# A nanobody interface on ADP-ribose pyrophosphatase

## The target site and the starting nanobody

An aspartate in a loop at one edge of this site draws contacts from several parts of the binder, and its negative charge and hydrogen-bonding capacity make it the site's most distinctive residue. The target is ADP-ribose pyrophosphatase from Gammaproteobacteria, and the binder is a nanobody. All structures and outcomes here are computed, not measured. Whether any of these designs really binds is unknown.

Target sequence: MRKTLQKTFSQSDVNILSEKTCYSGFLKIKQFQLKCRLFQGGWSEVFTRELVLRTPGVGVLLYDSKLDKLLMIEQFRIGCLQDDQNGPWALELVAGLIEDGEGSADVARREAEEEAGITLNRLISVCEYYNSPGASSEKLSIYCALIDLSNIEEGIFGLASEAENIRSIIIDRSTAEAAVQSGQINNAMSIIAIQWLALNLHELQHDQ

Starting nanobody: EVQLVESGGGLVQAGGSLRLSCVASGISISGNYMAWYRQPPGNERDWVATIYYGMKLYADSVKGRFTVSRDNAKNTLYLQMNSLEPEDTATYYCWDDDNEIWGQGTLVTVSS

Backbone model:
Amino acid sequence: MRKTLQKTFSQSDVNILSEKTCYSGFLKIKQFQLKCRLFQGGWSEVFTRELVLRTPGVGVLLYDSKLDKLLMIEQFRIGCLQDDQNGPWALELVAGLIEDGEGSADVARREAEEEAGITLNRLISVCEYYNSPGASSEKLSIYCALIDLSNIEEGIFGLASEAENIRSIIIDRSTAEAAVQSGQINNAMSIIAIQWLALNLHELQHDQ
Amino acid sequence: EVQLVESGGGLVQAGGSLRLSCVASGISISGNYMAWYRQPPGNERDWVATIYYGMKLYADSVKGRFTVSRDNAKNTLYLQMNSLEPEDTATYYCWDDDNEIWGQGTLVTVSS
């Protein structure tokens, strides 16, 4: 019986033999030749893996604990293009990319102002996770911020020069939970944040 | 006039250390996929190390001995080389994968 969760291998158990760029445009795709330690002992034969390089990102769940409401955003997502049921506009957290040298909390504050017009105070760390580790380096951080939505109106944001068009949406927390269950909210960052909120609701509504 | 300029190479005895610098001008390296390569005498260029945001990758031959880093304020990429071996003798090149630009190279010679 295991008493603690412990992984067998680490970065020292991977040998990288070579790398090359397969594609470099908006996306960058690298190919690596590697050997890995085997659980049964020894090293693997050389094998190839492709990696989509992604900038780290951050999202912030904007929650009004007195009104029991969330502020979320809607925008077009190419990755959802083939979704016949829900379409390619996603309901998401306020989010942004973390540029080299930036802190994730600072980005969360900047994006909330830019995408929702809200100045954040305290940020609560929710988690960090790899979004699609089989093929992508994308690592995402999630925060929760307690805010006052009583005087905030839904709006339209984004840079037309970058084809960015974002609509902010204020919804009941229970409606968001139902939307996760039905699949209307279907991106991992939003699902994780909304479910985390449900698990921590008592503490957040008590801690004003 | 976009360029990458390496420096810090030289003659060093086996077991010694050197720090290479690569200063970029005309471009910013912040957020770019940056790498070090080396070309041993009479051979092709071999990949040595990569830095991309917090990701740092190393060729097996240098893992544990070399460290790549960058200082965005100085627009400079570094390669710290420790426990140098004669097999590390090469011209070392800085590579900016985003802009597809090589530096001119700096020679490192490791003597027995």

Numbering runs sequentially along each chain. The aspartate is the target's Asp100. In the starting model, the backbone of the binder's Gly31 hydrogen-bonds to it, Arg70 forms a salt bridge with it, Asn72 hydrogen-bonds to it, and Tyr53 lies against it. Nearby, the binder's Tyr52 and Met55 rest on the target's Leu53.

The rest of the site is mostly strand. The target's Lys28 and Lys30 form a basic patch facing the binder's Asp97 and Asp98 in CDR3. The target's Glu19 receives Tyr33, Trp47 and Thr50, while Ile16 and Phe32 offer a greasy surface to Leu57. At the far edge, the binder's Asp60 and Lys63 engage Val14, Asn15 and Ile16. Each round below tests replacements in the incumbent, the best design so far.

## CDR2 against the Leu53 loop

Think of G31K with Y52E, the first round, as a downgrade to predicted binding, and a large one. The incumbent stays. Before the change, Gly31 holds Asp100 through its backbone and Tyr52 packs against the target's Leu53. Afterwards, neither new side chain can be placed with confidence, so the contacts cannot apportion the loss. One plausible factor is that the charged glutamate suits the nonpolar Leu53 poorly.

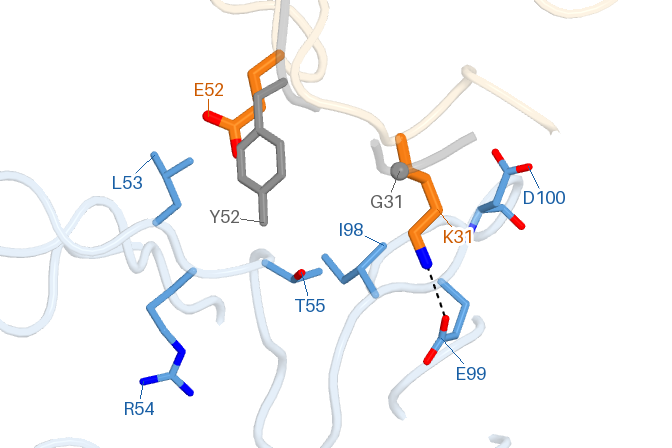
G31K and Y52E beside the target's Leu53, Arg54, Thr55, Ile98, Glu99 and Asp100, with the old side chains gray, the new ones orange and the target's residues blue. Throughout, dashed lines are the polar contacts of just the one model drawn; the text follows the consensus of the predictions, so the two can differ.

CDR2 replacements Y52V and A59L in the binder: the modelled effect is plainly weaker binding to the target. The incumbent again stays. Val52 keeps no steady contact where Tyr52 had rested on Leu53, whereas Leu59 reaches the target's Leu17, which Ala59 did not. Tyr33 also loses its packing on Glu19 and Lys28, although Ser30 and Tyr53 pick up hydrogen bonds to Asp100 and Thr55. The small valine probably offers too little surface to cover Leu53, but the pair does not isolate either replacement.

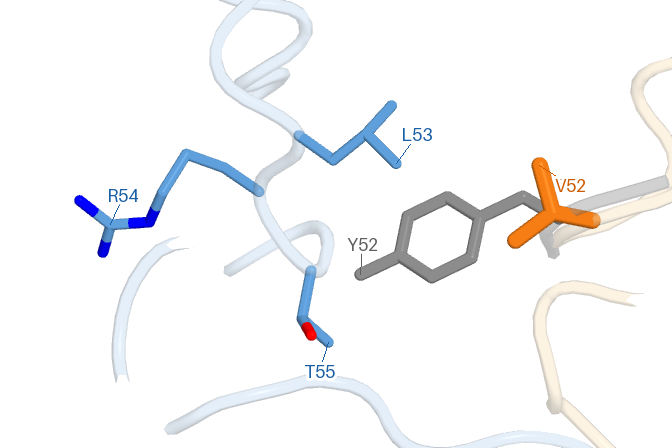
Y52V beside the target's Leu53, Arg54 and Thr55.

The binder is next changed by Y52W alone. What follows for predicted binding is a plain enhancement, and the new design becomes the incumbent. Tyr52 touches only Leu53; Trp52 covers Leu53, Arg54 and Thr55, while Met55 gives up its own packing on Leu53. The larger aromatic surface of tryptophan likely accounts for the gain.

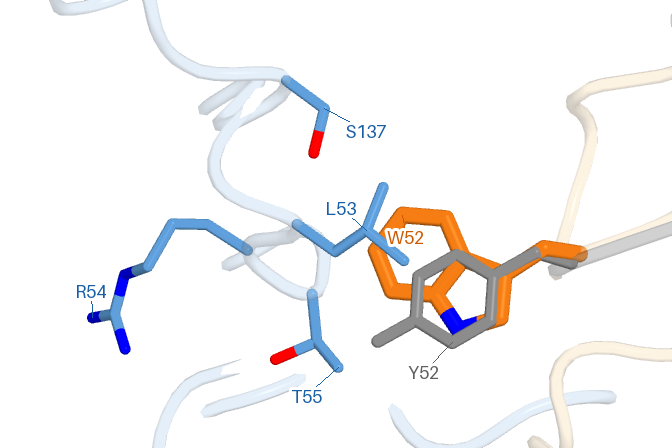
Y52W beside the target's Leu53, Arg54, Thr55 and Ser137.

## Tyr33 at the strands and Tyr53 at the loop

Following Y33L and Y58F, the modelled binder–target complex shows strongly impaired binding, and the incumbent is retained. Tyr33 had hydrogen-bonded to Glu19 and packed on Glu19, Lys28, Lys30 and Leu53, while Tyr58 only grazed Ile16. Neither replacement has a reliable predicted position. Leucine cannot supply tyrosine's hydroxyl or its aromatic ring, which may matter here, though this round alone cannot separate the two changes.

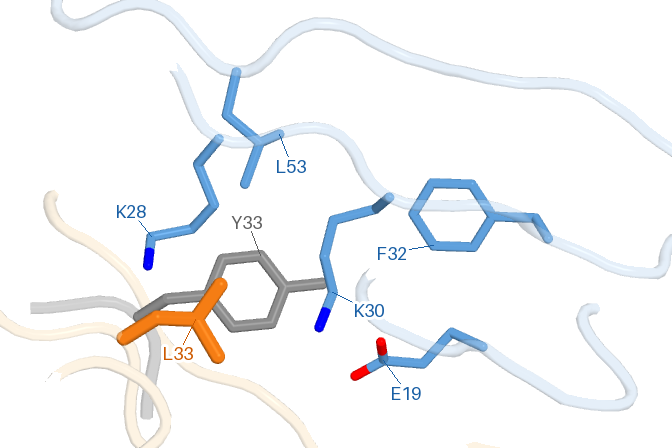
Y33L beside the target's Glu19, Lys28, Lys30, Phe32 and Leu53.

It seems that Y53F, placed in the incumbent, is inconsequential for predicted binding, so it is not carried forward. Tyr53 packs on Thr55, Glu99 and Asp100; Phe53 keeps all of these and adds Pro56. The lost hydroxyl had no hydrogen bond in the incumbent's model, which probably explains why its removal costs so little.

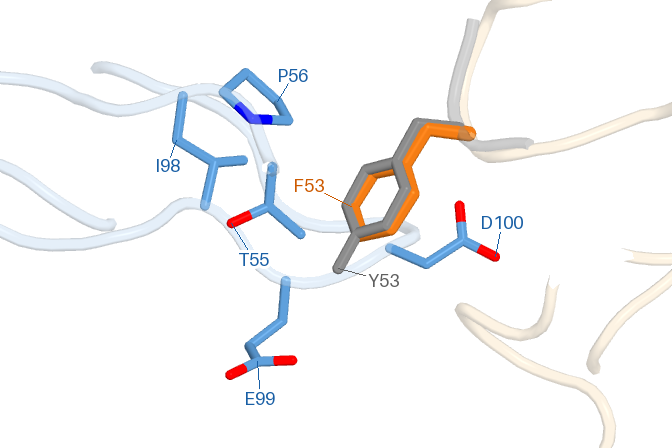
Y53F beside the target's Thr55, Pro56, Ile98, Glu99 and Asp100.

## CDR3 at the lysine pair and CDR2 at the strand edge

Think of W52F together with D97L as a plain downgrade to predicted binding; the incumbent holds. Phe52 still covers Leu53 and Arg54 but no longer Thr55. At position 97, the aspartate's hydrogen bond to Thr21 and its salt bridges with Lys28 and Lys30 give way to leucine packing on Thr21 and Lys28. Tyr37 and Trp47 gain hydrogen bonds to Glu19, yet Tyr33 loses its packing there. An uncharged leucine cannot pair with the lysines, a likely contributor to a loss that the two replacements share.

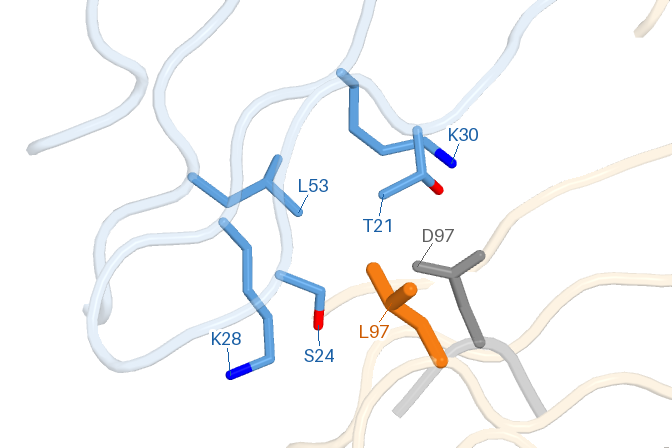
D97L beside the target's Thr21, Ser24, Lys28, Lys30 and Leu53.

CDR2 replacements G54D and A59W in the binder: binding to the target is predicted to be plainly stronger, and both are carried forward. Asp54, like Gly54 before it, makes no steady contact. Ala59 only brushes Ile16, whereas Trp59 packs on Leu17, and Trp47 now also packs on Ser18. The added nonpolar surface at position 59 is a reasonable candidate for the gain, but no variant separates it from G54D.

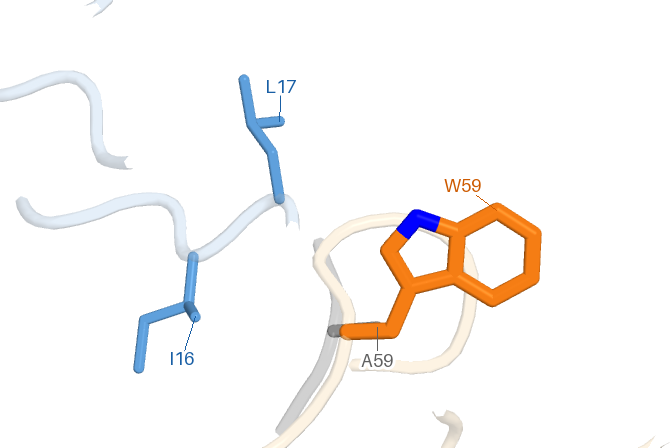
A59W beside the target's Ile16 and Leu17.

The binder is changed by W52F and D97S. What follows for predicted binding is a large impairment, leaving the incumbent in place. Phe52 again loses Thr55. Ser97 keeps only a hydrogen bond to Lys30, and Asp98 packs on Lys28 without its former salt bridge. Thr50 also loses its hydrogen bond to Glu19. The reduced negative charge facing the lysines probably hurts, although the change at position 52 may contribute too.

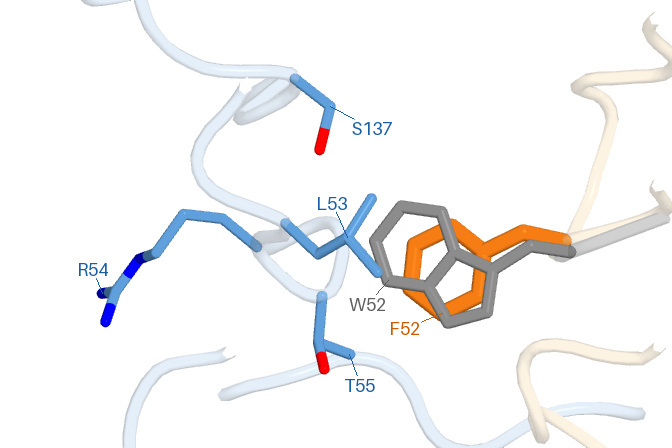
W52F beside the target's Leu53, Arg54, Thr55 and Ser137.

Following W52Y and W59A, the modelled complex shows plainly impaired binding, and the incumbent remains. Tyr52 shrinks back to Leu53 alone, losing Arg54 and Thr55, while Met55 regains contact with Leu53. Ala59 gives up the packing on Leu17. Both changes remove aromatic surface, which likely underlies the drop. The result at position 52 agrees with the earlier single replacement there, but the share due to position 59 remains unresolved.

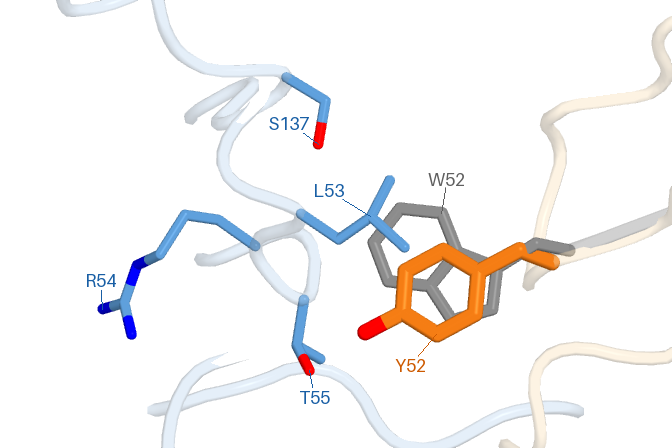
W52Y beside the target's Leu53, Arg54, Thr55 and Ser137.

## CDR1 and its neighbors around Asp100

It seems that S30T, when placed in the incumbent, is inconsequential for predicted binding, and the incumbent is unchanged. Ser30 grazes Asp100, while Thr30 packs on it. The extra methyl group is small, which may be why the added contact makes no visible difference.

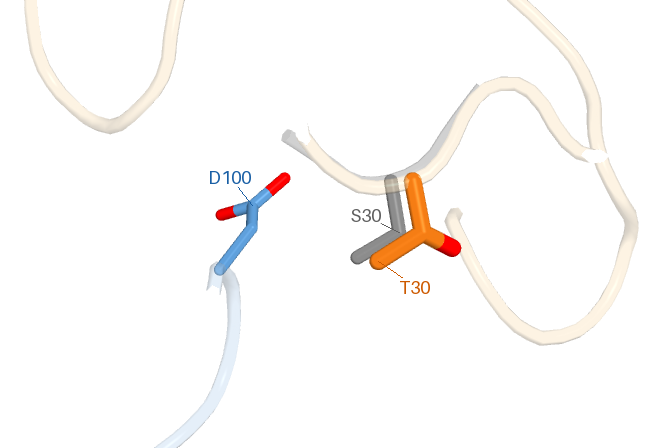
S30T beside the target's Asp100.

Think of Y33L, now tested alone, as a large downgrade to predicted binding; the incumbent stays. Leu33 still packs on Lys28 and Lys30 but loses both the hydrogen bond to Glu19 and the contact with Leu53. Leucine's lack of a polar group for Glu19 is a likely part of the cost. This round isolates position 33 as sensitive, without settling what Y58F did earlier.

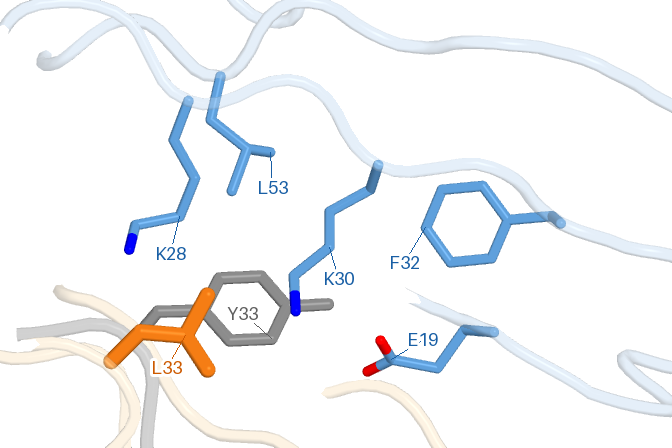
Y33L on its own beside the target's Glu19, Lys28, Lys30, Phe32 and Leu53.

CDR1 replacement S30F and CDR2 replacement W52D in the binder: binding to the target is predicted to be much weaker, so neither is kept. Phe30 gains packing on Ile98, Glu99 and Asp100. Asp52, however, merely grazes Leu53, where Trp52 had covered Leu53, Arg54 and Thr55. Gly31 loses its backbone hydrogen bond to Asp100, and Tyr53 no longer packs there. A charged side chain is probably a poor match for Leu53, but S30F could also contribute.

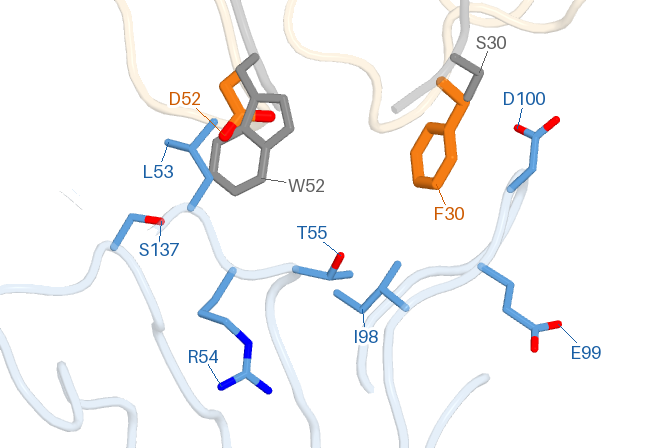
S30F and W52D beside the target's Leu53, Arg54, Thr55, Ile98, Glu99, Asp100 and Ser137.

The binder is changed by N32L and Y53L. What follows for predicted binding is a plain enhancement, and the pair enters the incumbent. Neither Asn32 nor Leu32 makes a steady contact with the target. The binder's new Leu53 packs on Thr55 and Asp100, giving up the tyrosine's contact with Pro56. These contacts do not explain the gain, and the two replacements are not separated.

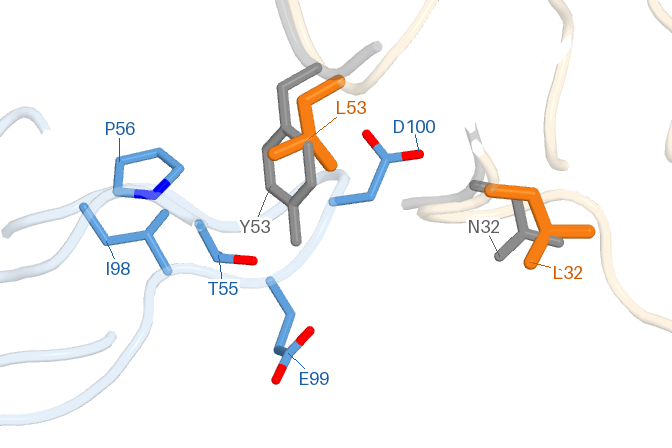
N32L and Y53L beside the target's Thr55, Pro56, Ile98, Glu99 and Asp100.

Following S30R, the modelled complex shows essentially unchanged binding, and the incumbent stands. Ser30 hydrogen-bonds to Asp100; Arg30 uses its side chain to hydrogen-bond to the backbone of Asp100 and also packs on that residue. Meanwhile, Arg70 loses its salt bridge with Asp100. The new contact and the lost one may roughly cancel.

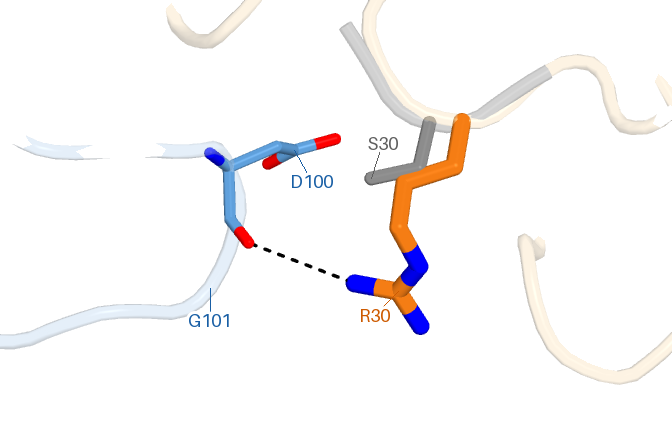
S30R beside the target's Asp100 and Gly101.

## The nonpolar strand face and the CDR3 aspartates

It seems that L57V and D98Y, placed together in the incumbent, are strongly unfavorable to predicted binding; neither is adopted. Leu57 packs on Ile16 and Phe32, but Val57 only skims Phe32. Asp98 has a salt bridge with Lys28, while Tyr98 hardly meets it, and Trp59 loses Leu17. Losing the negative charge opposite Lys28 is a likely factor, though the smaller side chain at position 57 may matter as well.

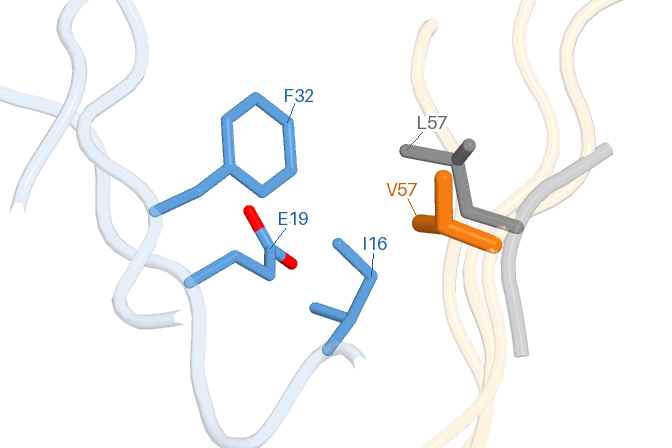
L57V beside the target's Ile16, Glu19 and Phe32.

Think of D97A as a large downgrade to predicted binding, with the incumbent retained. Asp97 hydrogen-bonds to Thr21 and forms salt bridges with Lys28 and Lys30. Ala97 has no dependable modelled position, so its new contacts cannot be read. Alanine has neither charge nor a polar side chain to replace those interactions, which probably explains the loss.

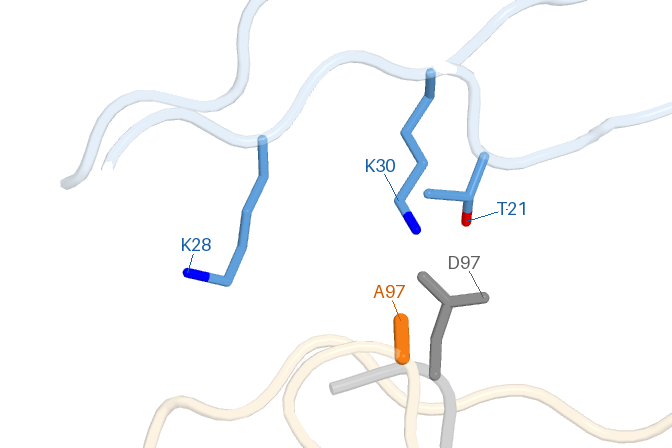
D97A beside the target's Thr21, Lys28 and Lys30.

## The final complex

The overall best design is the one established by N32L and Y53L, which also carries Y52W, G54D and A59W. Its predicted improvement over the starting nanobody is large, and its interface is modelled with confidence.

Final nanobody: EVQLVESGGGLVQAGGSLRLSCVASGISISGLYMAWYRQPPGNERDWVATIWLDMKLYWDSVKGRFTVSRDNAKNTLYLQMNSLEPEDTATYYCWDDDNEIWGQGTLVTVSS

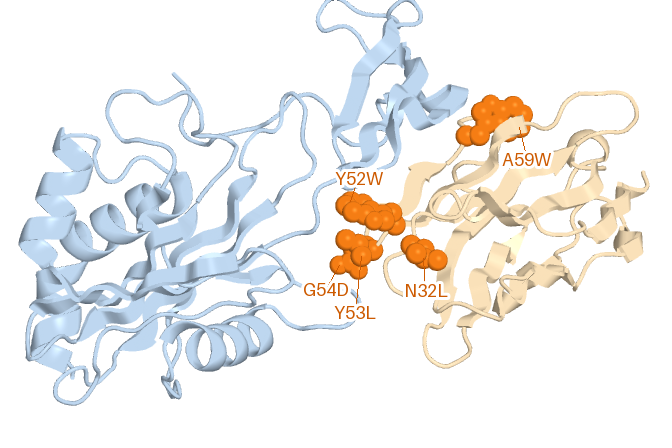
The whole final complex, with the target pale blue, the binder pale orange and the side chains that differ from the start shown as orange spheres.

## What this target wants from a binder

The predictions favor an acidic CDR3 facing the target's Lys28 and Lys30. Asp97 is the clearest case: alanine alone causes a large predicted loss, and leucine and serine also lose, though each came with W52F. Keeping Asp98 is prudent, but its only test was paired with L57V.

Tyr33 should stay, since its polar, aromatic side chain serves both Glu19 and the surrounding strands, and leucine fails there even alone. Position 52 favors tryptophan over the Leu53 loop. Its advantage over tyrosine is shown directly; valine, phenylalanine and acidic residues appear only in losing pairs, so their individual costs are less certain.

A large nonpolar side chain at position 59, over Leu17, is promising but unproven by itself. Leu57 fits the surface of Ile16 and Phe32, with similar doubt about the cost of trimming it.

Around Asp100 there is more freedom. Position 30 accepts threonine or arginine without a clear change. Position 53 tolerates phenylalanine, and leucine there belongs to a favorable pair whose benefit the contacts leave unexplained. The contacts from Thr50, Asp60, Lys63, Arg70 and Asn72 were never tested by replacement, so preserving them is a cautious choice, not a demonstrated need. Above all, the predictions advise against removing the negative charge at position 97 or the tyrosine at position 33.